# Substitutions in a nanobody directed at an AsmA-like protein

A loop tryptophan, with an arginine of the starting binder lying against it, was the most distinctive residue of the site on the target, an AsmA-like C-terminal domain-containing protein from Gammaproteobacteria. The binder was a nanobody (VHH) of 121 residues. None of these designs was made or assayed, and all structures and binding outcomes were computed.

Target sequence: MGKNLTIQSNYGRYKKPVSDTQIGKQFEGDLDLHEAQDIKLPKTLFVNGNLDLSGSHNVRLPKRLHVAGNLDMSDTMIEELPPRLRVDGDLSLFSTRIHALPKGIRLGAGLDLRASRIMKLPKGLVVPGDLELSGTLIESLPKNLSVGGDLYLGNSELTGLPANLKLGGGLDLSATPVKELPNGLKIGGWLNLVGTSIKCLPKGLSVGEWLDLRAVDIKKLPKDLQVGGDLYLAGTRIKRLPGNIRVGGDIEF

Starting nanobody: EVQLVESGGGLVQPGGSLTLSCAASGSISRFILMAWYRQAPGKKRELVAGIYRRGNTIYMDSVKGRFTISRDNAKNSVYLQMNSLRAEDTAVYYCTAVEYISGSGRVNFYWGQGTLVTVSS

This is the structural model for those sequences.
């Protein structure tokens, strides 16, 4: 919205004959089409910059799309992505009707799927930055999911973690129906388990930063628990701490 | 700032029933979890029941089957139906709401002032 809206509100200029470069395969610089209407993009498109489609209507997307910067498709009625999609920056699908990602999607940074219709992710998905799935209907994650930053799943329908999850940052599982975590789970960042259905933590759990267990109905901690930062236990039924646990910060009852 | 106001506490005989209510000052749709906690004299505050924004519920084992948590988004309220009450259920009951702290992965807890439930013959 805001200042760039004025540029996009000049529909006549968008309607001007599209040059061969705009029909062709490349656009140099940022392509700002926010809140535009009746956009017909070429079948194959490379944007050597950011592509802003936020708030736009009636968009015909390319079959093959590469955006060297950020791609913003937020606040659109878009239901399907280009079958061949590469975004070297952040991809925003916030408040879209997207229910699936194309197989082999290539991402260079973060992915925001909040307020979308996403219910599953493709096998082996790699998100080098943060992955935002909070409030989605996701019930499971694909095998071999790789997230370079933080993974946000709070208030989703997630029931468990996939095999071979690679995670570079923190993990938010708050207010999910997750009942168990795999043995030997190691999280280099923080772990938010607030309001999960967990009754016990797995053997070998290691959390590099803080661990939040508030609003979890849990009686015992594993004997070998490792937490690099603070451990939040307020409202649990834990009466005694195991003698072998390691907590680098404060334990808050 | 969120205000949570509990009501419905009181004195009840063993085997009796009470309904606790928690009214929020604004929309409860922003909270990822709303819950009831309780604190008996000389004991730690403990989780009793919770309800996720999407309607899934969690319960402490000792109340499962006897207590039911529910929500009414139109009235911005959460309820705890307590049946088959026992002396051990005597406590101050607190309503709480949980929301994300933007950009941090952390959450805030908001608390009501509490309502006393006494189960005594």
């Amino acid at each position: 919205m805001g200042k760039n809206l004025t540029i996009q509100s000049n529909y006549g200029r968008y309607k001007k004959p599209v040059s061969d470069t705009q029909i062709g395969k490349q656009f140099e610089g940022d392509l700002d089409l926010h809140e535009a209407q009746d956009i017909k993009l070429p079948k194959t498109l490379f944007v050597n910059g950011n592509l802003d489609l936020s708030g736009s209507h009636n968009v015909r997307l390319p079959k093959r799309l590469h955006v060297a910067g950020n791609l913003d498709m937020s606040d659109t009625m878009i239901e399907e992505l280009p079958p061949r999609l590469r975004v070297d920056g952040d991809l925003s699908l916030f408040s879209t009707r997207i229910h699936a990602l194309p197989k082999g999607i290539r991402l260079g940074a973060g992915l925001d799927l909040r307020a979308s219709r996403i219910m599953k992710l493709p096998k082996g998905l790699v998100v080098p930055g943060d992955l935002e799935l909070s409030g989605t209907l996701i019930e499971s994650l694909p095998k071999n999911l790789s997230v370079g930053g933080d993974l946000y799943l709070g208030n989703s329908e997630l029931t468990g973690l996939p095999a071979n999850l690679k995670l570079g940052g923190g993990l938010d599982l708050s207010a999910t129906p997750v009942k168990e975590l795999p043995n030997g789970l190691k999280i280099g960042g923080w772990l938010n388990l607030v309001g999960t259905s967990i009754k016990c933590l797995p053997k070998g759990l290691s959390v590099g930063e803080w661990l939040d267990l508030r609003a979890v109905d849990i009686k015992k901690l594993p004997k070998d628990l490792q937490v690099g930062g603070d451990l939040y236990l307020a409202g649990t039924r834990i009466k005694r701490l195991p003698g072998n646990i390691r907590v680098g910060g404060d334990i808050e009852f | 700032e969120v205000q949570l106001v509990e009501s419905g506490g009181g004195l009840v005989q063993p085997g009796g029933s009470l309904t606790l209510s928690c009214a929020a000052s604004g929309s409860i749709s922003r909270f990822i979890l709303m819950a009831w906690y309780r604190q008996a004299p000389g004991k730690k505050r403990e989780l009793v029941a919770g309800i996720y924004r999407r309607g899934n519920t969690i319960y402490m084992d000792s109340v499962k089957g006897r207590f039911t948590i529910s929500r009414d988004n139109a009235k911005n309220s959460v309820y705890l139906q307590m049946n088959s009450l026992r002396a051990e259920d005597t406590a101050v009951y607190y309503c709480t709401a949980v929301e994300y702290i933007s950009g941090s992965g952390r959450v805030n807890f908001y608390w009501g002032q509490g309502t006393l439930v006494t189960v005594s013959s």

Residues were numbered sequentially along each chain, not by an antibody scheme. Every substitution was made in the nanobody, and each round was built on and compared with the current lead, the best design up to that point.

Round 1. The substitution p.Ile58Tyr replaced a CDR2 isoleucine that grazed target Thr196, Ser197 and Ala215. The variant's predicted grip on the target was looser than before, and the starting design remained the current lead. No reliable pose was obtained, so the contacts of the larger, aromatic side chain were unknown.

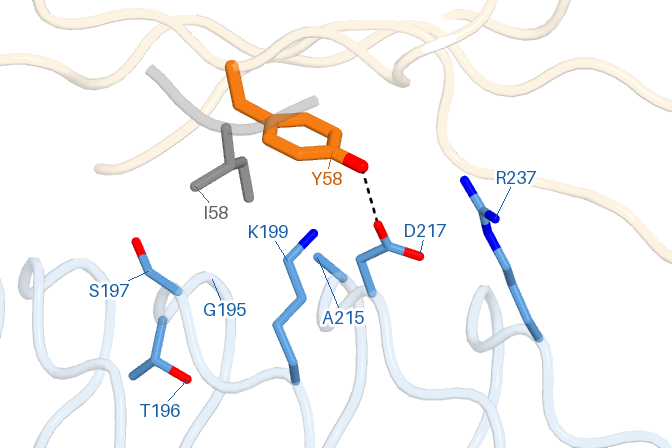
The p.Ile58Tyr site, with the old side chain in gray, the new one in orange, and target residues including Thr196, Ser197 and Ala215 in blue. The close-ups each come from a single predicted structure, whose polar contacts are dashed; the description keeps to bonds found in a majority of the models.

Round 2. In CDR1, p.Ile32Pro changed a residue that rested against target Ala175. Binding was computed to be essentially unaltered, and the substitution was not carried forward. The proline lay against target Asn155 instead, while binder Tyr100 gained a hydrogen bond to the Asn155 backbone and lost its packing and hydrogen bond with target Asp172. These gains and losses may have roughly cancelled.

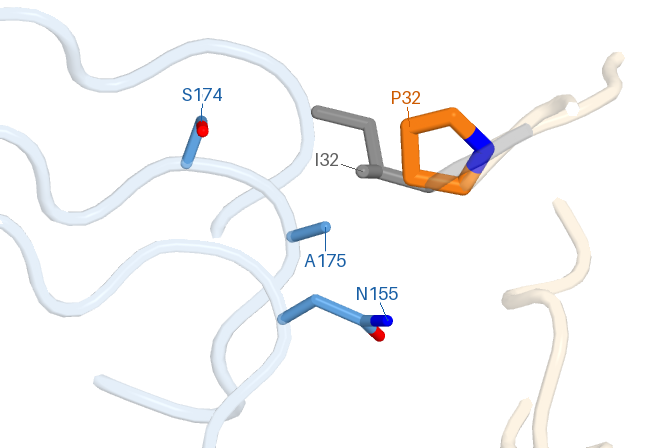
The p.Ile32Pro site with target Asn155, Ser174 and Ala175.

Round 3. The pair p.Tyr52Trp/p.Val107Gln altered CDR2 and CDR3. Binder Tyr52 had lain against target Ala175 and Gly195 and hydrogen-bonded to the Gly195 backbone, while Val107 had only brushed target Asn192, Val194, Asp212 and Arg214. In the model, the variant seemed to bind less strongly than the current lead, and it was dropped. It could not be placed with confidence, leaving open whether bulk at position 52, polarity at 107 or both were responsible.

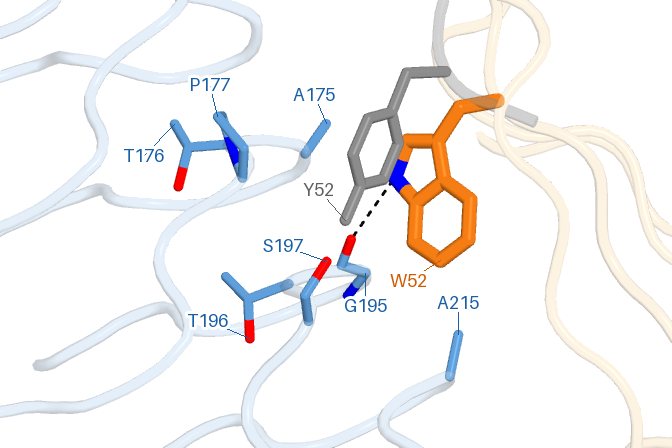
The p.Tyr52Trp site, with target residues including Ala175, Pro177 and Gly195.

Round 4. The substitutions p.Arg54Lys/p.Val107Leu changed the same lightly engaged valine and a CDR2 arginine. Binder Arg54 had hydrogen-bonded to the backbone of target Gly135 and Asn155, and had met target Glu157 through packing and a salt bridge. Predicted binding worsened, and neither change was kept. No dependable pose emerged. Lysine keeps the charge but lacks the flat guanidinium group that can reach several acceptors at once, a plausible cost that could not be separated from the effect of the leucine.

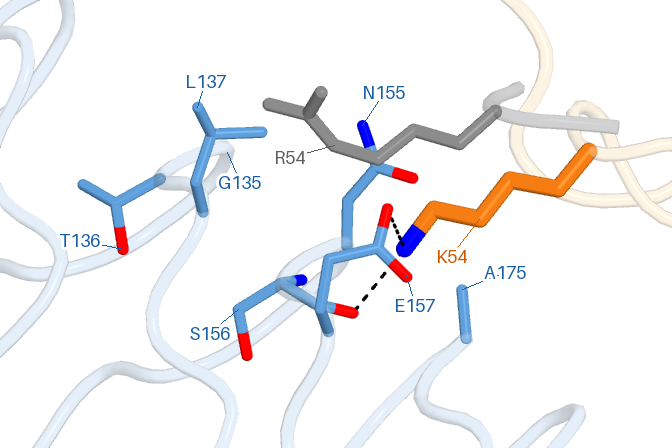
The p.Arg54Lys site, with target residues including Gly135, Asn155 and Glu157.

Round 5. Both parts of p.Gly105Ile/p.Phe109Lys fell in CDR3, where the Gly105 backbone had hydrogen-bonded to target Asn192 and Phe109 had leaned on target Val194 and Arg214. The pair was predicted to be strongly unfavorable for binding and was discarded. The bound arrangement was uncertain. Isoleucine may have crowded a position suited to glycine, and lysine may have brought an unwelcome positive charge close to target Arg214.

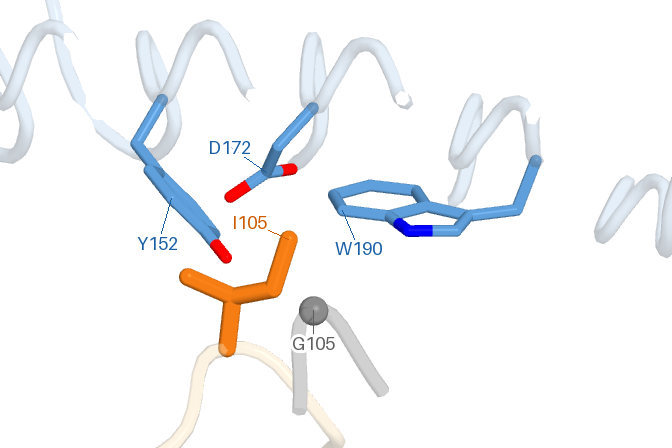
The p.Gly105Ile site, with the variant laid onto the earlier design's pose, beside target Tyr152, Asp172 and Trp190.

Round 6. With p.Arg53Ala/p.Arg106Leu, two binder arginines were exchanged. Arg53 in CDR2 had contacted target Asn155, and Arg106 in CDR3 had lain against target Trp210 and hydrogen-bonded to target Tyr232. The modelled grip was looser than before, so the current lead stood. No trustworthy pose was available. Arginine pairs well with aromatic rings and leucine has no side-chain hydrogen-bond donor, which made position 106 a likely but unisolated contributor.

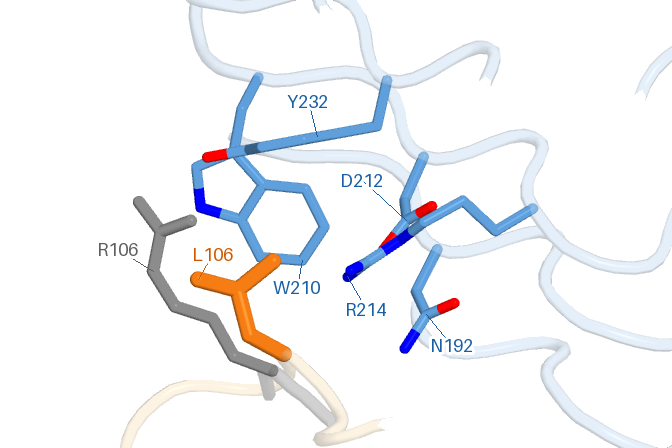
The p.Arg106Leu site, with target residues including Trp210 and Tyr232.

Round 7. The single substitution p.Asn56Thr changed a CDR2 residue in marginal contact with target Pro177. Much tighter binding was computed, and the variant became the current lead. Binder Thr56 only skimmed target Glu157, so the contacts did not explain the gain. Its branched side chain may have steadied the loop.

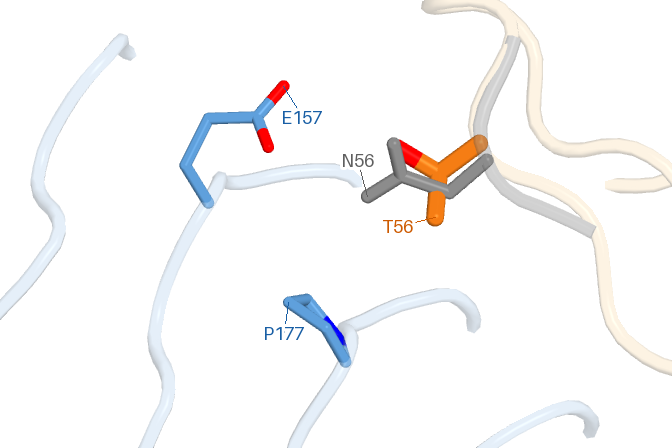
The p.Asn56Thr site with target Glu157 and Pro177.

Round 8. Next came p.Tyr52Thr/p.Ser102Trp. In the current lead, Tyr52 covered target Ala175, Thr176, Pro177 and Gly195 and hydrogen-bonded to the backbone of Thr176 and Gly195, whereas Ser102 in CDR3 had no lasting target contact. The variant appeared in the prediction to bind far more strongly than the current lead, and it took over that role. Binder Thr52 touched only target Ala175, and Trp102 reached target Arg114 and Ser134. Binder Leu33 now met target Gly195, and binder Arg54 added packing with target Asn155 and a hydrogen bond to the Thr136 backbone, although binder Tyr100 lost its hydrogen bond to target Ser174. The smaller residue at 52 may have let its neighbors settle closer while the indole added contact surface, but their shares were not resolved.

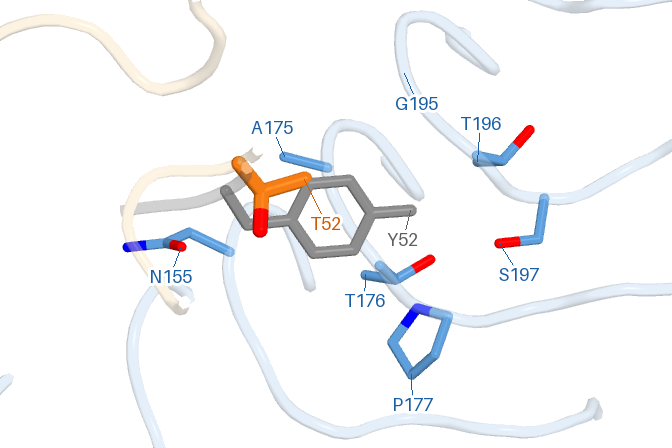
The p.Tyr52Thr site, with target residues including Ala175, Thr176, Pro177 and Gly195.

Round 9. The pair p.Arg54Thr/p.Gly105Leu replaced the arginine that engaged target Glu157 and the backbone of Gly135, Thr136 and Asn155, along with the glycine bonded to target Asn192. Binding was predicted to worsen greatly, and both changes were set aside. The variant had no well-defined pose. Threonine is uncharged and was probably too short to span the arginine's partners, and leucine may have been too large for position 105.

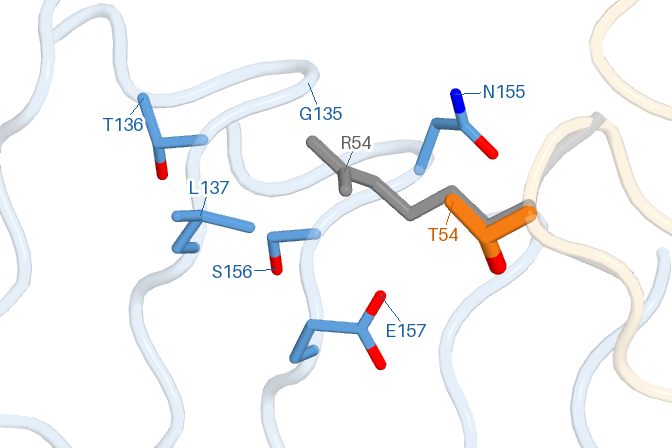
The p.Arg54Thr site, with target residues including Gly135, Thr136, Asn155 and Glu157.

Round 10. In p.Ile58Lys/p.Gly105Arg, basic residues replaced binder Ile58, which by then rested on target Gly195, and Gly105, the backbone partner of target Asn192. The combination was computed to be strongly unfavorable for binding and was not retained. Lys58 nevertheless hydrogen-bonded to the backbone of target Thr196 and Ala215. Arg105 kept the Asn192 bond, formed salt bridges with target Glu132 and Asp172, and pressed against target Tyr152, Asp172 and Trp190. Binder Tyr100 regained its bond to target Ser174, while binder Trp102 parted from target Arg114. This richer interface did not account for the result, although burying charges or losing glycine's backbone freedom may have outweighed the new contacts.

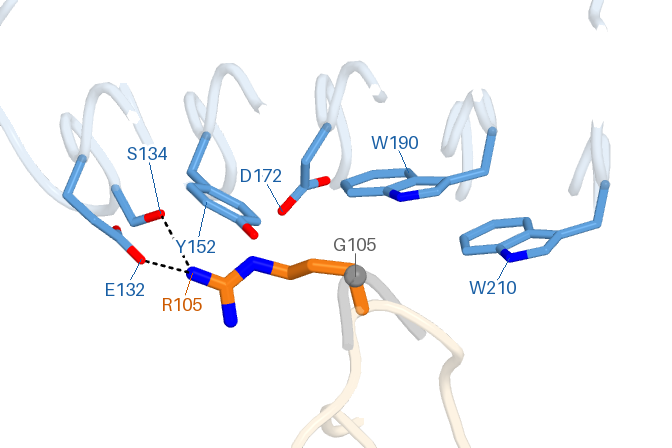
The p.Gly105Arg site, with target residues including Glu132, Tyr152, Asp172 and Trp190.

Round 11. The substitutions p.Ile32Leu/p.Thr52Tyr changed two residues that both touched target Ala175. The expected grip on the target was far looser than before, and the current lead was kept. Leu32 contacted target Asn155 and Ala175, and Tyr52 kept the Ala175 contact and recovered its packing and hydrogen bond at target Gly195. However, binder Leu33 left Gly195, binder Leu47 left target Val216, and binder Arg54 lost its bond to the target Thr136 backbone. This partly mirrored round 8 and suggested that a large ring at 52 held its neighbors away, though the leucine may also have contributed.

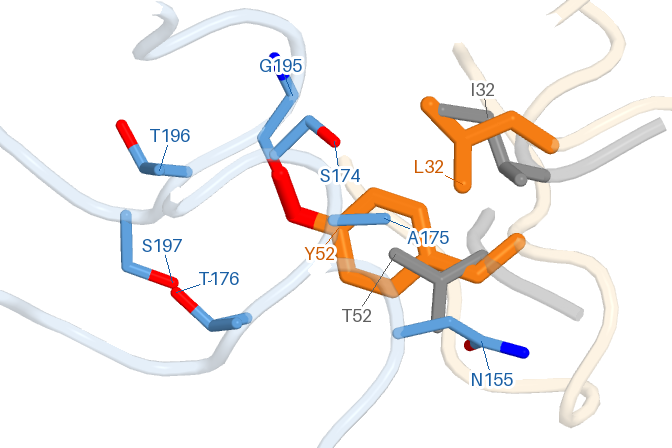
The p.Ile32Leu/p.Thr52Tyr sites, with target residues including Asn155, Ala175 and Gly195.

Round 12. On its own, p.Phe109His changed the CDR3 ring that lay against target Val194, Arg214 and Ala215. The computation gave much weaker binding, and phenylalanine stayed. The variant could not be positioned reliably. Histidine is smaller and more polar, so this patch probably favored a hydrophobic ring, a reading consistent with the lysine variant of round 5.

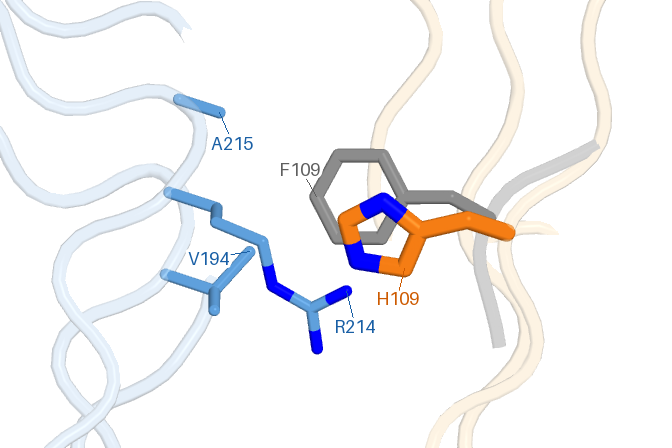
The p.Phe109His site, with the variant laid onto the earlier design's pose, beside target Val194, Arg214 and Ala215.

Round 13. The pair p.Arg54Lys/p.Ile58Tyr altered the arginine contacting target Gly135, Thr136, Asn155 and Glu157 and the isoleucine beside target Gly195. As modelled, the variant seemed to bind less strongly than the current lead, and it was not adopted. Lys54 lay along target Gly135, Asn155, Ser156 and Glu157, but hydrogen-bonded only to the Gly135 backbone and formed no salt bridge. Tyr58 contacted target Gly195 and Ala215 and bonded to the Ala215 backbone. The thinner polar network at 54 was a plausible cause, but tyrosine at 58 had also been unfavorable alone in round 1.

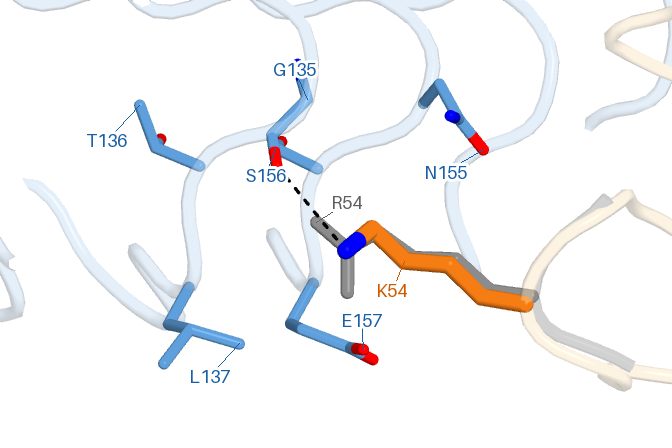
The p.Arg54Lys site, with target residues including Gly135, Asn155, Ser156 and Glu157.

Round 14. With p.Arg53Ser/p.Tyr100Ser, serines replaced binder Arg53, which rested on target Asn155, and Tyr100 of CDR3, which lay against target Tyr152 and Asp172 and hydrogen-bonded to the latter. Predicted binding improved, and the variant became the current lead. Ser53 hydrogen-bonded to target Asn155, whereas Ser100 only grazed target Ser174. Binder Asp61 gained a salt bridge with target Lys219, and binder Phe109 lost contact with target Ala215. The new polar contacts may have outweighed the lost ones, but neither serine was assessed alone.

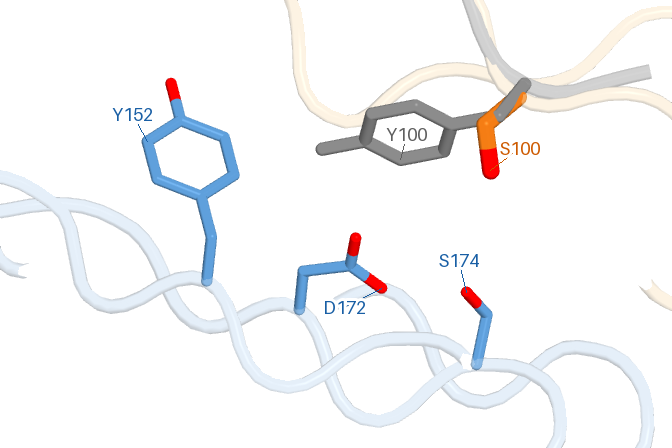
The p.Tyr100Ser site with target Tyr152, Asp172 and Ser174.

The round 14 design was the best overall and was predicted to bind far better than the start. It carried p.Tyr52Thr/p.Arg53Ser/p.Asn56Thr/p.Tyr100Ser/p.Ser102Trp, and its interface was modelled with confidence.

Final nanobody: EVQLVESGGGLVQPGGSLTLSCAASGSISRFILMAWYRQAPGKKRELVAGITSRGTTIYMDSVKGRFTISRDNAKNSVYLQMNSLRAEDTAVYYCTAVESIWGSGRVNFYWGQGTLVTVSS

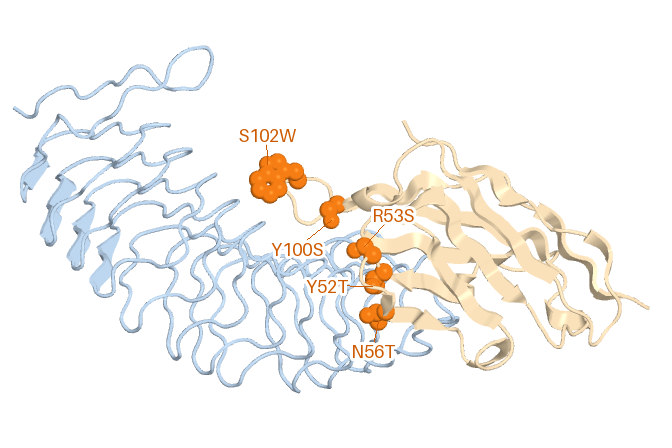
The whole final complex, with the target in pale blue, the binder in pale orange, and side chains that differ from the start as orange spheres.

Taken together, the predictions favored a binder with arginine at 54, reaching target Glu157 and the nearby backbone, and phenylalanine at 109, against target Val194 and Arg214. They also favored designs that kept glycine at 105 by target Asn192, arginine at 106 by target Trp210 and Tyr232, and isoleucine at 58 on target Gly195. The binder framework, which was never varied, supplied further contacts: Tyr37 and Leu47 met target Ala215 and Gly235, and Asp61 paired with target Lys199, Lys219 and Arg237 despite the like charge of nearby Asp217.

Around these positions, the predictions favored small polar side chains at binder 52, 53, 56 and 100, and a tryptophan at 102, which finally lay against target Arg114 and Glu132. Of these gains, only that of Thr56, which ended against target Pro177, was isolated. Position 32 tolerated proline. The changes to avoid on single-substitution evidence were histidine at 109 and tyrosine at 58, while paired substitutions argued against a large ring at 52, a bulky side chain at 105, and replacement of binder Arg54 or Arg106. Added contacts alone did not ensure tighter predicted binding.